A minibinder against a DUF1353 domain-containing protein

The starting design is a helical minibinder of 84 residues that rests its first two helices on a mostly helical patch of its target, a DUF1353 domain-containing protein from Cytophagales.

Target sequence: MDQQERIVYLSAWQADLGSALFISLTDSFYCLPVVIDSRLEKPDQMAVLQDVLVELADHKLLLIPANFVTDCHSTPPWSQSTLPAYDNLTNLAAVAHDRLYMEWEEFANLYEDLKALGEIAARAYADGVYYELMERFKPGSFRNKLYYAAVRLFGWRNWRKFRKQPETG

Starting design: MSKHNLLFISIFNDEIEGAKRSSGEEQEALLKFLAHGLKMLEERNANAGDPEYALTEAEEEVLRSLIRFFTEGGLIELYYRFTQ

Computed backbone of the complex, before any changes:
């Protein structure tokens, strides 16, 4: 399938996606329907076209809703030649990680053990999901370790930013 | 120590060993990553009077391992070059 046919194919999905995509613990590949829309705020963003439900290793279900906006892997600028923002095998992990950072409370409120977590443990859980999903779809890649180490070291400011946004704003 | 803290320490140990065994562009990329990790942990440790910057026990262990790696490996000049 050439690039033009692929673009037309992906655009056609928007009109007829009926139900959430389910990504199970036993899947070895996935298709993540996304759109690049010129109206998105930043030039490297994309939007998820369809609800995606991801089964985690602890059997919790993570919803990534349609229209969720992300720039995939969040890496320091000095590392981007080694740790690219986009990687077909690990894009899902990056999107899930962004979803958990941005909207932790929406996921955590569904599970009593997650509601009880303090802020440090909550971020550790989110970073663990990131590593788990990278290892599921790109097992054994050394780059997975580098992505994980990056979010453990450098992700705390982004995490805190999303917690400091009061509703009364 | 939590499961996530043990994974964190283990991954940094793997990265240090990878930097020792690799060469060329791969080694340079690993050393640059480790140098930036060390810089971040040192900056947080220097500001640890503010609880937001305080290191966990796991982060303190990684900091000690990185200091040892760069000092005992004769890599201090390289650290400064990568973290300008």
């Amino acid at each position: 399938m050439d690039q033009q046919e692929r673009i037309v194919y992906l655009s056609a999905w928007q009109a007829d996606l009926g139900s959430a995509l389910f990504i199970s613990l036993t899947d070895s590949f996935y298709c993540l329907p996304v759109v690049i829309d010129s109206r998105l705020e930043k030039p490297d963003q994309m939007a998820v076209l369809q609800d995606v439900l991801v089964e985690l290793a602890d059997h919790k279900l993570l919803l990534i809703p349609a229209n969720f906006v992300t720039d995939c892997h969040s890496t320091p600028p000095w590392s981007q030649s080694t740790l690219p923002a986009y990687d077909n095998l690990t894009n899902l992990a990056a999107v899930a990680h962004d979803r958990l950072y941005m909207e932790w409370e929406e996921f955590a409120n569904l599970y009593e053990d997650l509601k009880a977590l303090g802020e440090i443990a909550a971020r550790a859980y989110a970073d663990g999901v990131y590593y788990e999903l990278m290892e599921r779809f790109k097992p054994g890649s050394f780059r997975n370790k580098l992505y994980y180490a990056a979010v453990r070291l450098f992700g705390w400011r982004n995490w805190r930013k999303f917690r400091k946004q009061p509703e009364t704003g | 120590m939590s499961k996530h803290n043990l994974l964190f320490i283990s991954i940094f140990n793997d990265e240090i060993e990878g930097a020792k065994r690799s060469s060329g562009e791969e080694q340079e990329a690993l050393l640059k990553f480790l140098a930036h990790g060390l810089k971040m942990l040192e900056e947080r440790n220097a500001n640890a009077g503010d609880p937001e910057y305080a290191l966990t026990e796991a982060e303190e262990e990684v900091l000690r391992s990185l200091i040892r790696f760069f000092t005992e490996g004769g890599l201090i000049e390289l650290y400064y070059r990568f973290t300008q």

On binder helix 1, H4, L7, F8 and I11 lie across target A124, Y131, K145, Y148 and R152. Binder F12 meets target A149 and L153, D14 forms a salt bridge with target K145, and E15 touches target F142 and L146. Helix 2 sets F33 among target W78, L146, A149 and A150, with H36 on target W78 and M40 on target F154. In the following loop, binder E52 and Y53 reach target W156. All structures and changes in binding described here are computed, not measured.

Round 1. Q: I'm worried I11D might wreck binding. Should I be? A: Yes, binding is predicted to worsen. Binder I11, on helix 1, lies against target Y131, K145 and Y148, whose rings and aliphatic chain suit a hydrocarbon partner. The variant has no reliable pose, so the cause is an inference: aspartate probably covers less of this surface and is costly to pull out of water. I11 stays.

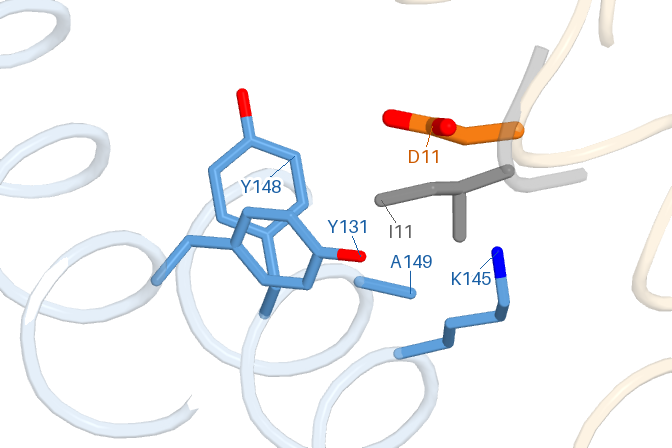
I11D, laid onto the earlier design's pose, with the old side chain in gray, the new one in orange and target Y131, K145, Y148 and A149 in blue. These views use one predicted model apiece and draw its polar contacts as dashes; a bond that most other predictions lack is treated as absent in the text.

Round 2. Q: If D14F were the only difference from the best design so far, would binding remain the same? A: No, it is expected to decrease. D14 on binder helix 1 touches target K145 and pairs with its charge. The variant cannot be placed with confidence, but phenylalanine cannot form that salt bridge, and its bulky ring may fit poorly here. The mutation is dropped.

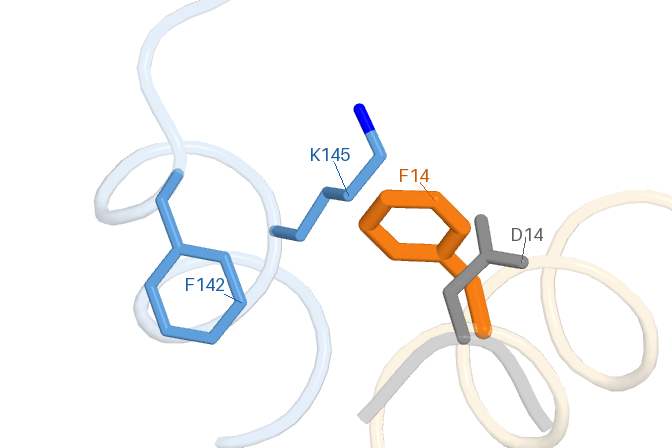
D14F beside target F142 and K145.

Round 3. Q: Is binding impaired by F33L? A: Yes, it is predicted to be impaired. The ring of F33, on binder helix 2, nestles among target W78, L146, A149 and A150. Leucine is also hydrophobic, but it is smaller and has no aromatic face. Its contacts are uncertain, though it plausibly leaves this nonpolar hollow underfilled. F33 is retained.

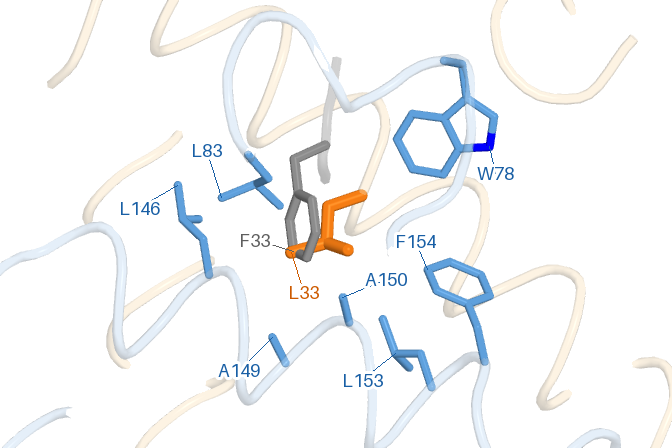
F33L among target W78, L83, L146, A149, A150, L153 and F154.

Round 4. Q: Is binding gained or reduced with F33W? A: Reduced, and by a large margin in the prediction. Tryptophan keeps an aromatic ring at this helix 2 position, yet no dependable pose emerges. Its double ring may be too big for the space between target W78 and the helix bearing L146, A149 and A150. Taken with the leucine result, this suggests a close fit around phenylalanine, which stays.

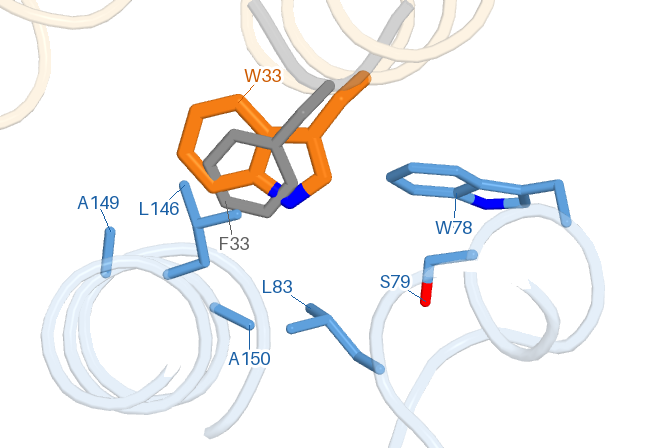
F33W among target W78, S79, L83, L146, A149 and A150.

Round 5. Q: Give a verdict on I11T: tighter, looser, or the same binding? A: Looser, as modelled. Threonine branches like isoleucine, but it is shorter and carries a hydroxyl. Whether it still reaches target Y131, K145 and Y148 is unresolved. Since a neutral polar residue loses ground as well as a charged one, this helix 1 position probably needs hydrophobic bulk. The binder keeps I11.

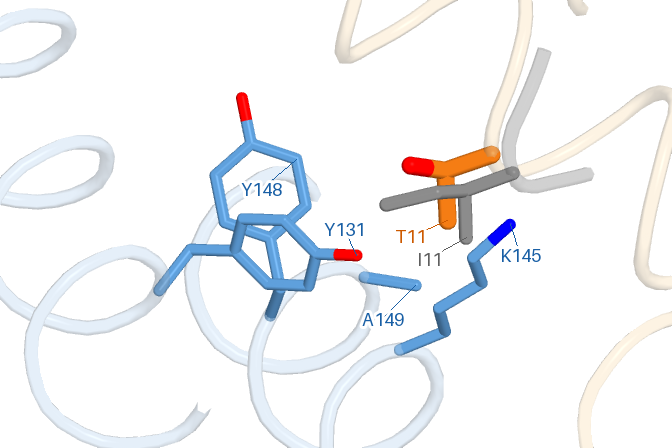
I11T with target Y131, K145, Y148 and A149.

Round 6. Q: What does F8H do to binding? A: It greatly weakens predicted binding. F8 on binder helix 1 rests against target R152, and a phenyl ring can suit both the aliphatic stem and the flat charged tip of an arginine. The variant has no trustworthy placement, but the smaller, more polar histidine is presumably a poorer partner. The starting design remains the best so far.

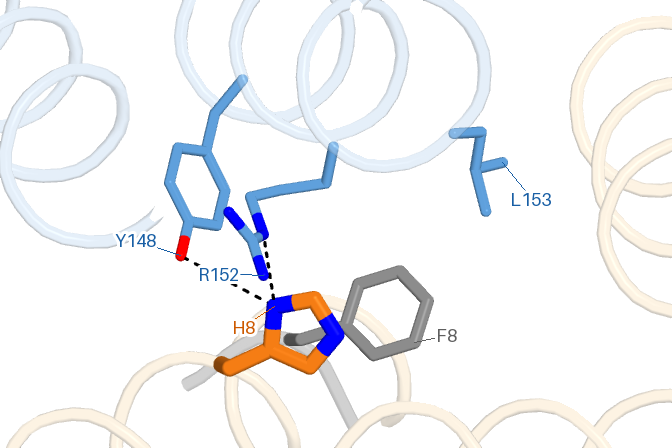
F8H near target Y148, R152 and L153.

Round 7. Q: I'm worried M40V might spoil binding. Should I be? A: No, it is expected to enhance it. M40 on binder helix 2 leans on target F154, and valine does the same, so the contacts alone don't explain the gain. One possibility is that a compact side chain covers the ring while giving up less freedom of movement than a flexible methionine. M40V is carried forward.

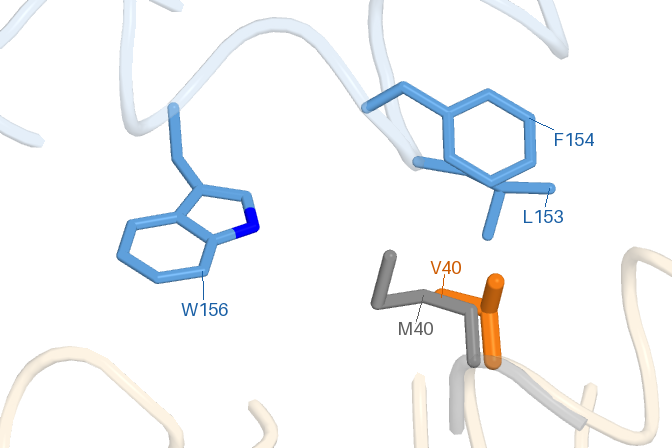
M40V beside target L153, F154 and W156.

Round 8. Q: If H4M were the only change to the best design so far, would binding stay the same? A: No, it is predicted to decrease. H4, near the start of binder helix 1, touches target A124 and Y125, whereas methionine turns to target Y131 and Y148. Binder F8 picks up target L153, but I11 loses target Y131, and D14 loses both its packing and its salt bridge with target K145. Methionine may be nudging the helix out of its seat. H4 stays.

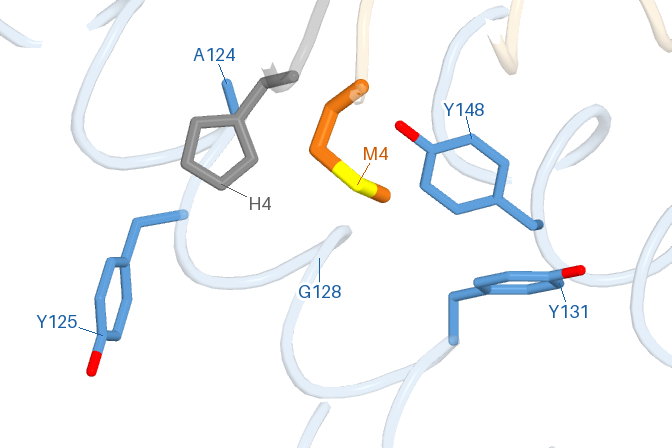
H4M with target A124, Y125, G128, Y131 and Y148.

Round 9. Q: Is binding impaired by H36Y? A: Yes, severely, according to the prediction. H36 on binder helix 2 lies against the indole ring of target W78. Tyrosine is aromatic too, but it reaches farther and may not fit beside the tryptophan. With no credible pose for the variant, that reason is tentative. The mutation is discarded.

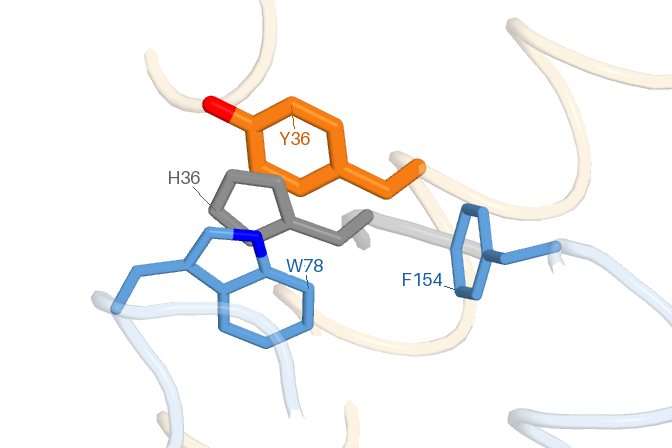
H36Y beside target W78 and F154.

Round 10. Q: Is binding gained or reduced with H36M? A: Computed binding is sharply reduced. Methionine puts a flexible nonpolar chain where the histidine ring meets target W78, and again the binder's placement is uncertain. As neither a larger ring nor a greasy chain can stand in, the site seems to favor histidine's particular combination of size, flatness and polarity. H36 is kept.

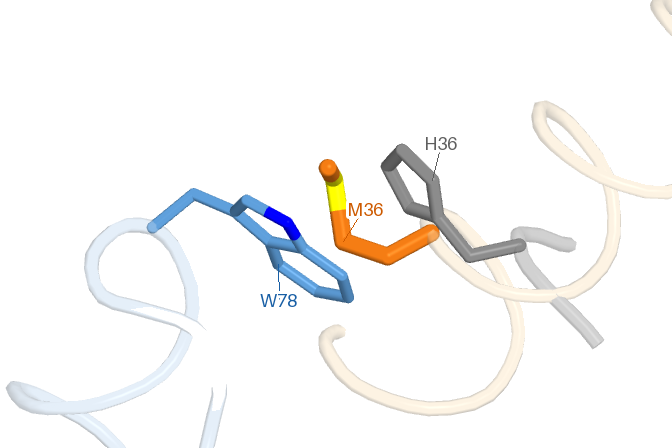
H36M next to target W78.

Round 11. Q: What is the verdict on F12I: tighter, looser, or the same? A: Much tighter, as predicted. F12 on binder helix 1 presses against target A149 and L153, while isoleucine only grazes them. The new contacts appear elsewhere: binder H4 gains backbone hydrogen bonds to target Y148 and R152, and binder F8 reaches target L153. The large ring may have been propping the helix away from the target, so that trimming it lets its neighbors settle. F12I joins M40V in the best design so far.

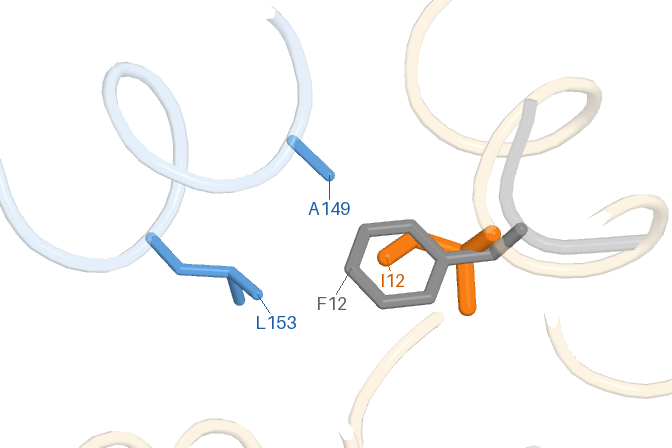
F12I facing target A149 and L153.

Round 12. Q: What does H4M do to binding now that F12I is present? A: Nothing notable; predicted binding holds roughly steady. Methionine again trades target A124 and Y125 for Y131 and Y148, and the backbone hydrogen bonds go. Binder I11 loses target Y131, D14 its salt bridge, and E15 its contact with target F142. Binder F8 gains target A149, while binder R44 nears the like charge of target R123. These contacts don't explain why the cost seen in round 8 disappears, but the mutation's effect seems to depend on its background. It is not adopted.

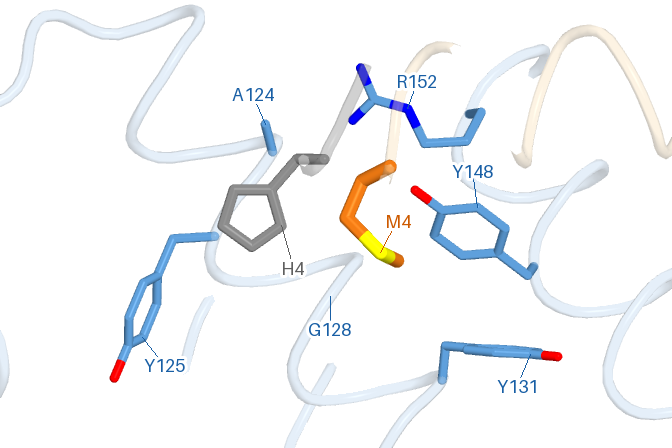
H4M with target A124, Y125, G128, Y131, Y148 and R152.

Round 13. Q: Should I worry that F8Q might wreck binding? A: Yes, binding is predicted to become far worse. The ring of binder F8 now spans target R152 and L153. Glutamine is polar and offers no comparable face, and the variant finds no convincing pose. Together with F8H, this points to a need for a sizeable hydrophobic side chain at this spot on helix 1. F8 remains.

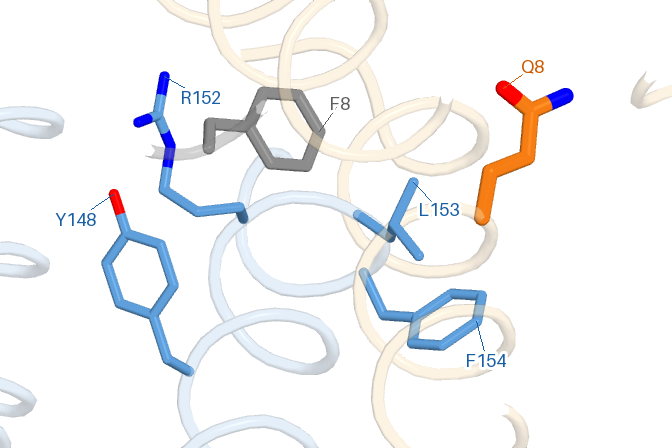
F8Q, laid onto the earlier design's pose, with target Y148, R152, L153 and F154.

Round 14. Q: If E52V were the only difference from the best design so far, would binding remain the same? A: No, it is expected to fall steeply. E52, in the binder loop after helix 2, lies on target W156 and at this stage forms a salt bridge with target K164. Valine touches target R160 and makes a backbone hydrogen bond to target W156, while binder H4 loses its hydrogen bond to target R152. Removing a negative charge beside this basic stretch of the target is a likely cause. E52 stays.

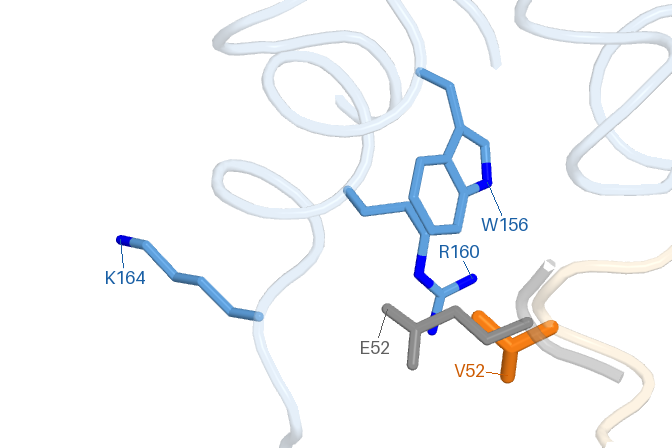
E52V near target W156, R160 and K164.

Round 15. Q: Is binding impaired by E15I? A: Not at all; it is predicted to be enhanced. E15 on binder helix 1 touches target F142 and L146 and hydrogen bonds to the backbone of the latter. Isoleucine gives up that bond, keeps both neighbors and adds target K145. Elsewhere, binder F8 gains target Y148 and binder E52 gains target R160, though H4 loses its hydrogen bond to target R152. A hydrocarbon probably suits the phenylalanine and leucine better than a carboxylate does. E15I is carried forward.

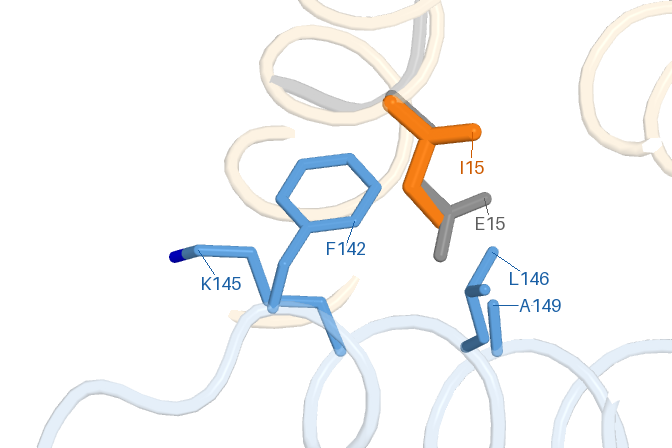
E15I among target F142, K145, L146 and A149.

Round 16. Q: Is binding gained or reduced with E52D? A: Neither; modelled binding is about unchanged. Binder E52 now rests on target R160, and the shorter aspartate keeps that contact and adds a salt bridge with it, to no clear benefit. Set beside E52V, this suggests that charge matters more than length at this loop position. The design keeps E52.

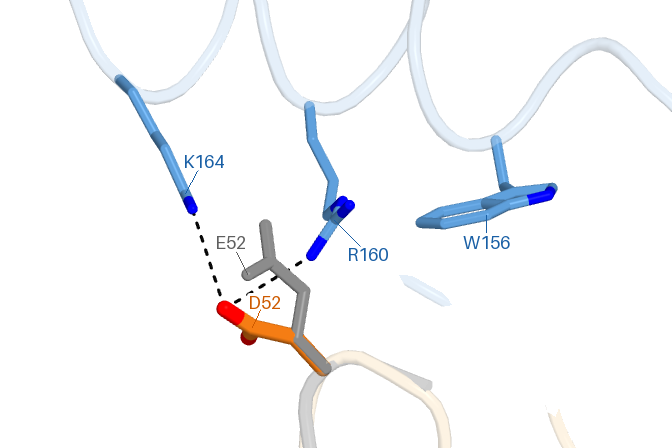
E52D near target W156, R160 and K164.

Round 17. Q: Give a verdict on D14A: tighter, looser, or the same binding? A: About the same, as computed. Alanine on binder helix 1 still touches target K145, although the salt bridge is gone. That charge pair therefore seems to add little, as is common where water competes for the charges. The setback with D14F may owe more to bulk than to lost charge, though it occurs in a different background. D14 is retained.

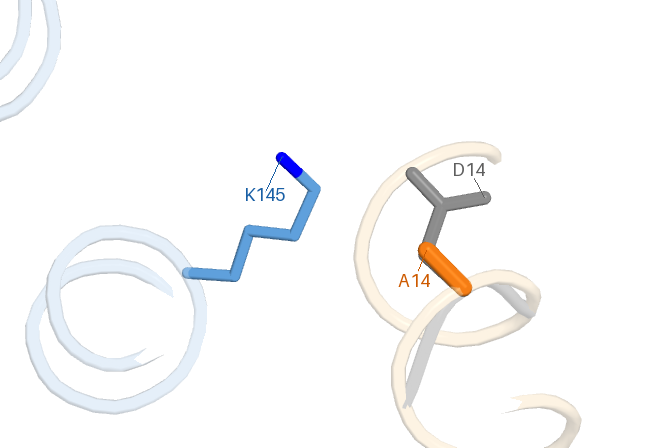
D14A next to target K145.

The best design overall carries F12I/E15I/M40V. It is predicted to bind far better than the start, and its interface is modelled with confidence.

Final design: MSKHNLLFISIINDIIEGAKRSSGEEQEALLKFLAHGLKVLEERNANAGDPEYALTEAEEEVLRSLIRFFTEGGLIELYYRFTQ

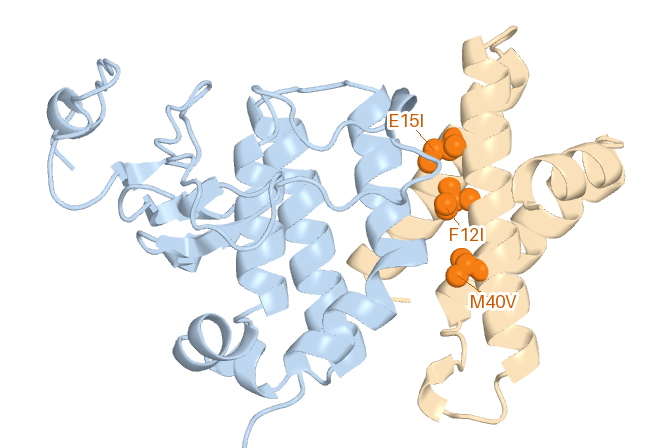
The whole final complex, with the target in pale blue, the binder in pale orange and the side chains of F12I/E15I/M40V as orange spheres.

What does this target want from a binder? The predictions favor two helices with closely fitted, largely hydrophobic faces. On helix 1, they favor phenylalanine at binder position 8, against target Y148, R152 and L153, and isoleucine at position 11, against target Y131, K145 and Y148. Isoleucine is also preferred to glutamate at position 15, beside target F142 and L146. On helix 2, they favor phenylalanine at position 33, in the hollow lined by target W78, L83, L146, A149, A150, L153 and F154, and histidine at position 36, against target W78 and F154.

Smaller branched side chains fare better at binder positions 12 and 40, and either acidic residue serves at loop position 52, near target R160. There is some latitude at position 14, where alanine matches aspartate, and at position 4, where methionine matches histidine only once F12I is present. The predictions argue against polar replacements at binder positions 8 and 11, a bulky ring at 12 or 14, shrinking or enlarging F33, tyrosine or methionine at 36, and trading the acid at 52 for valine.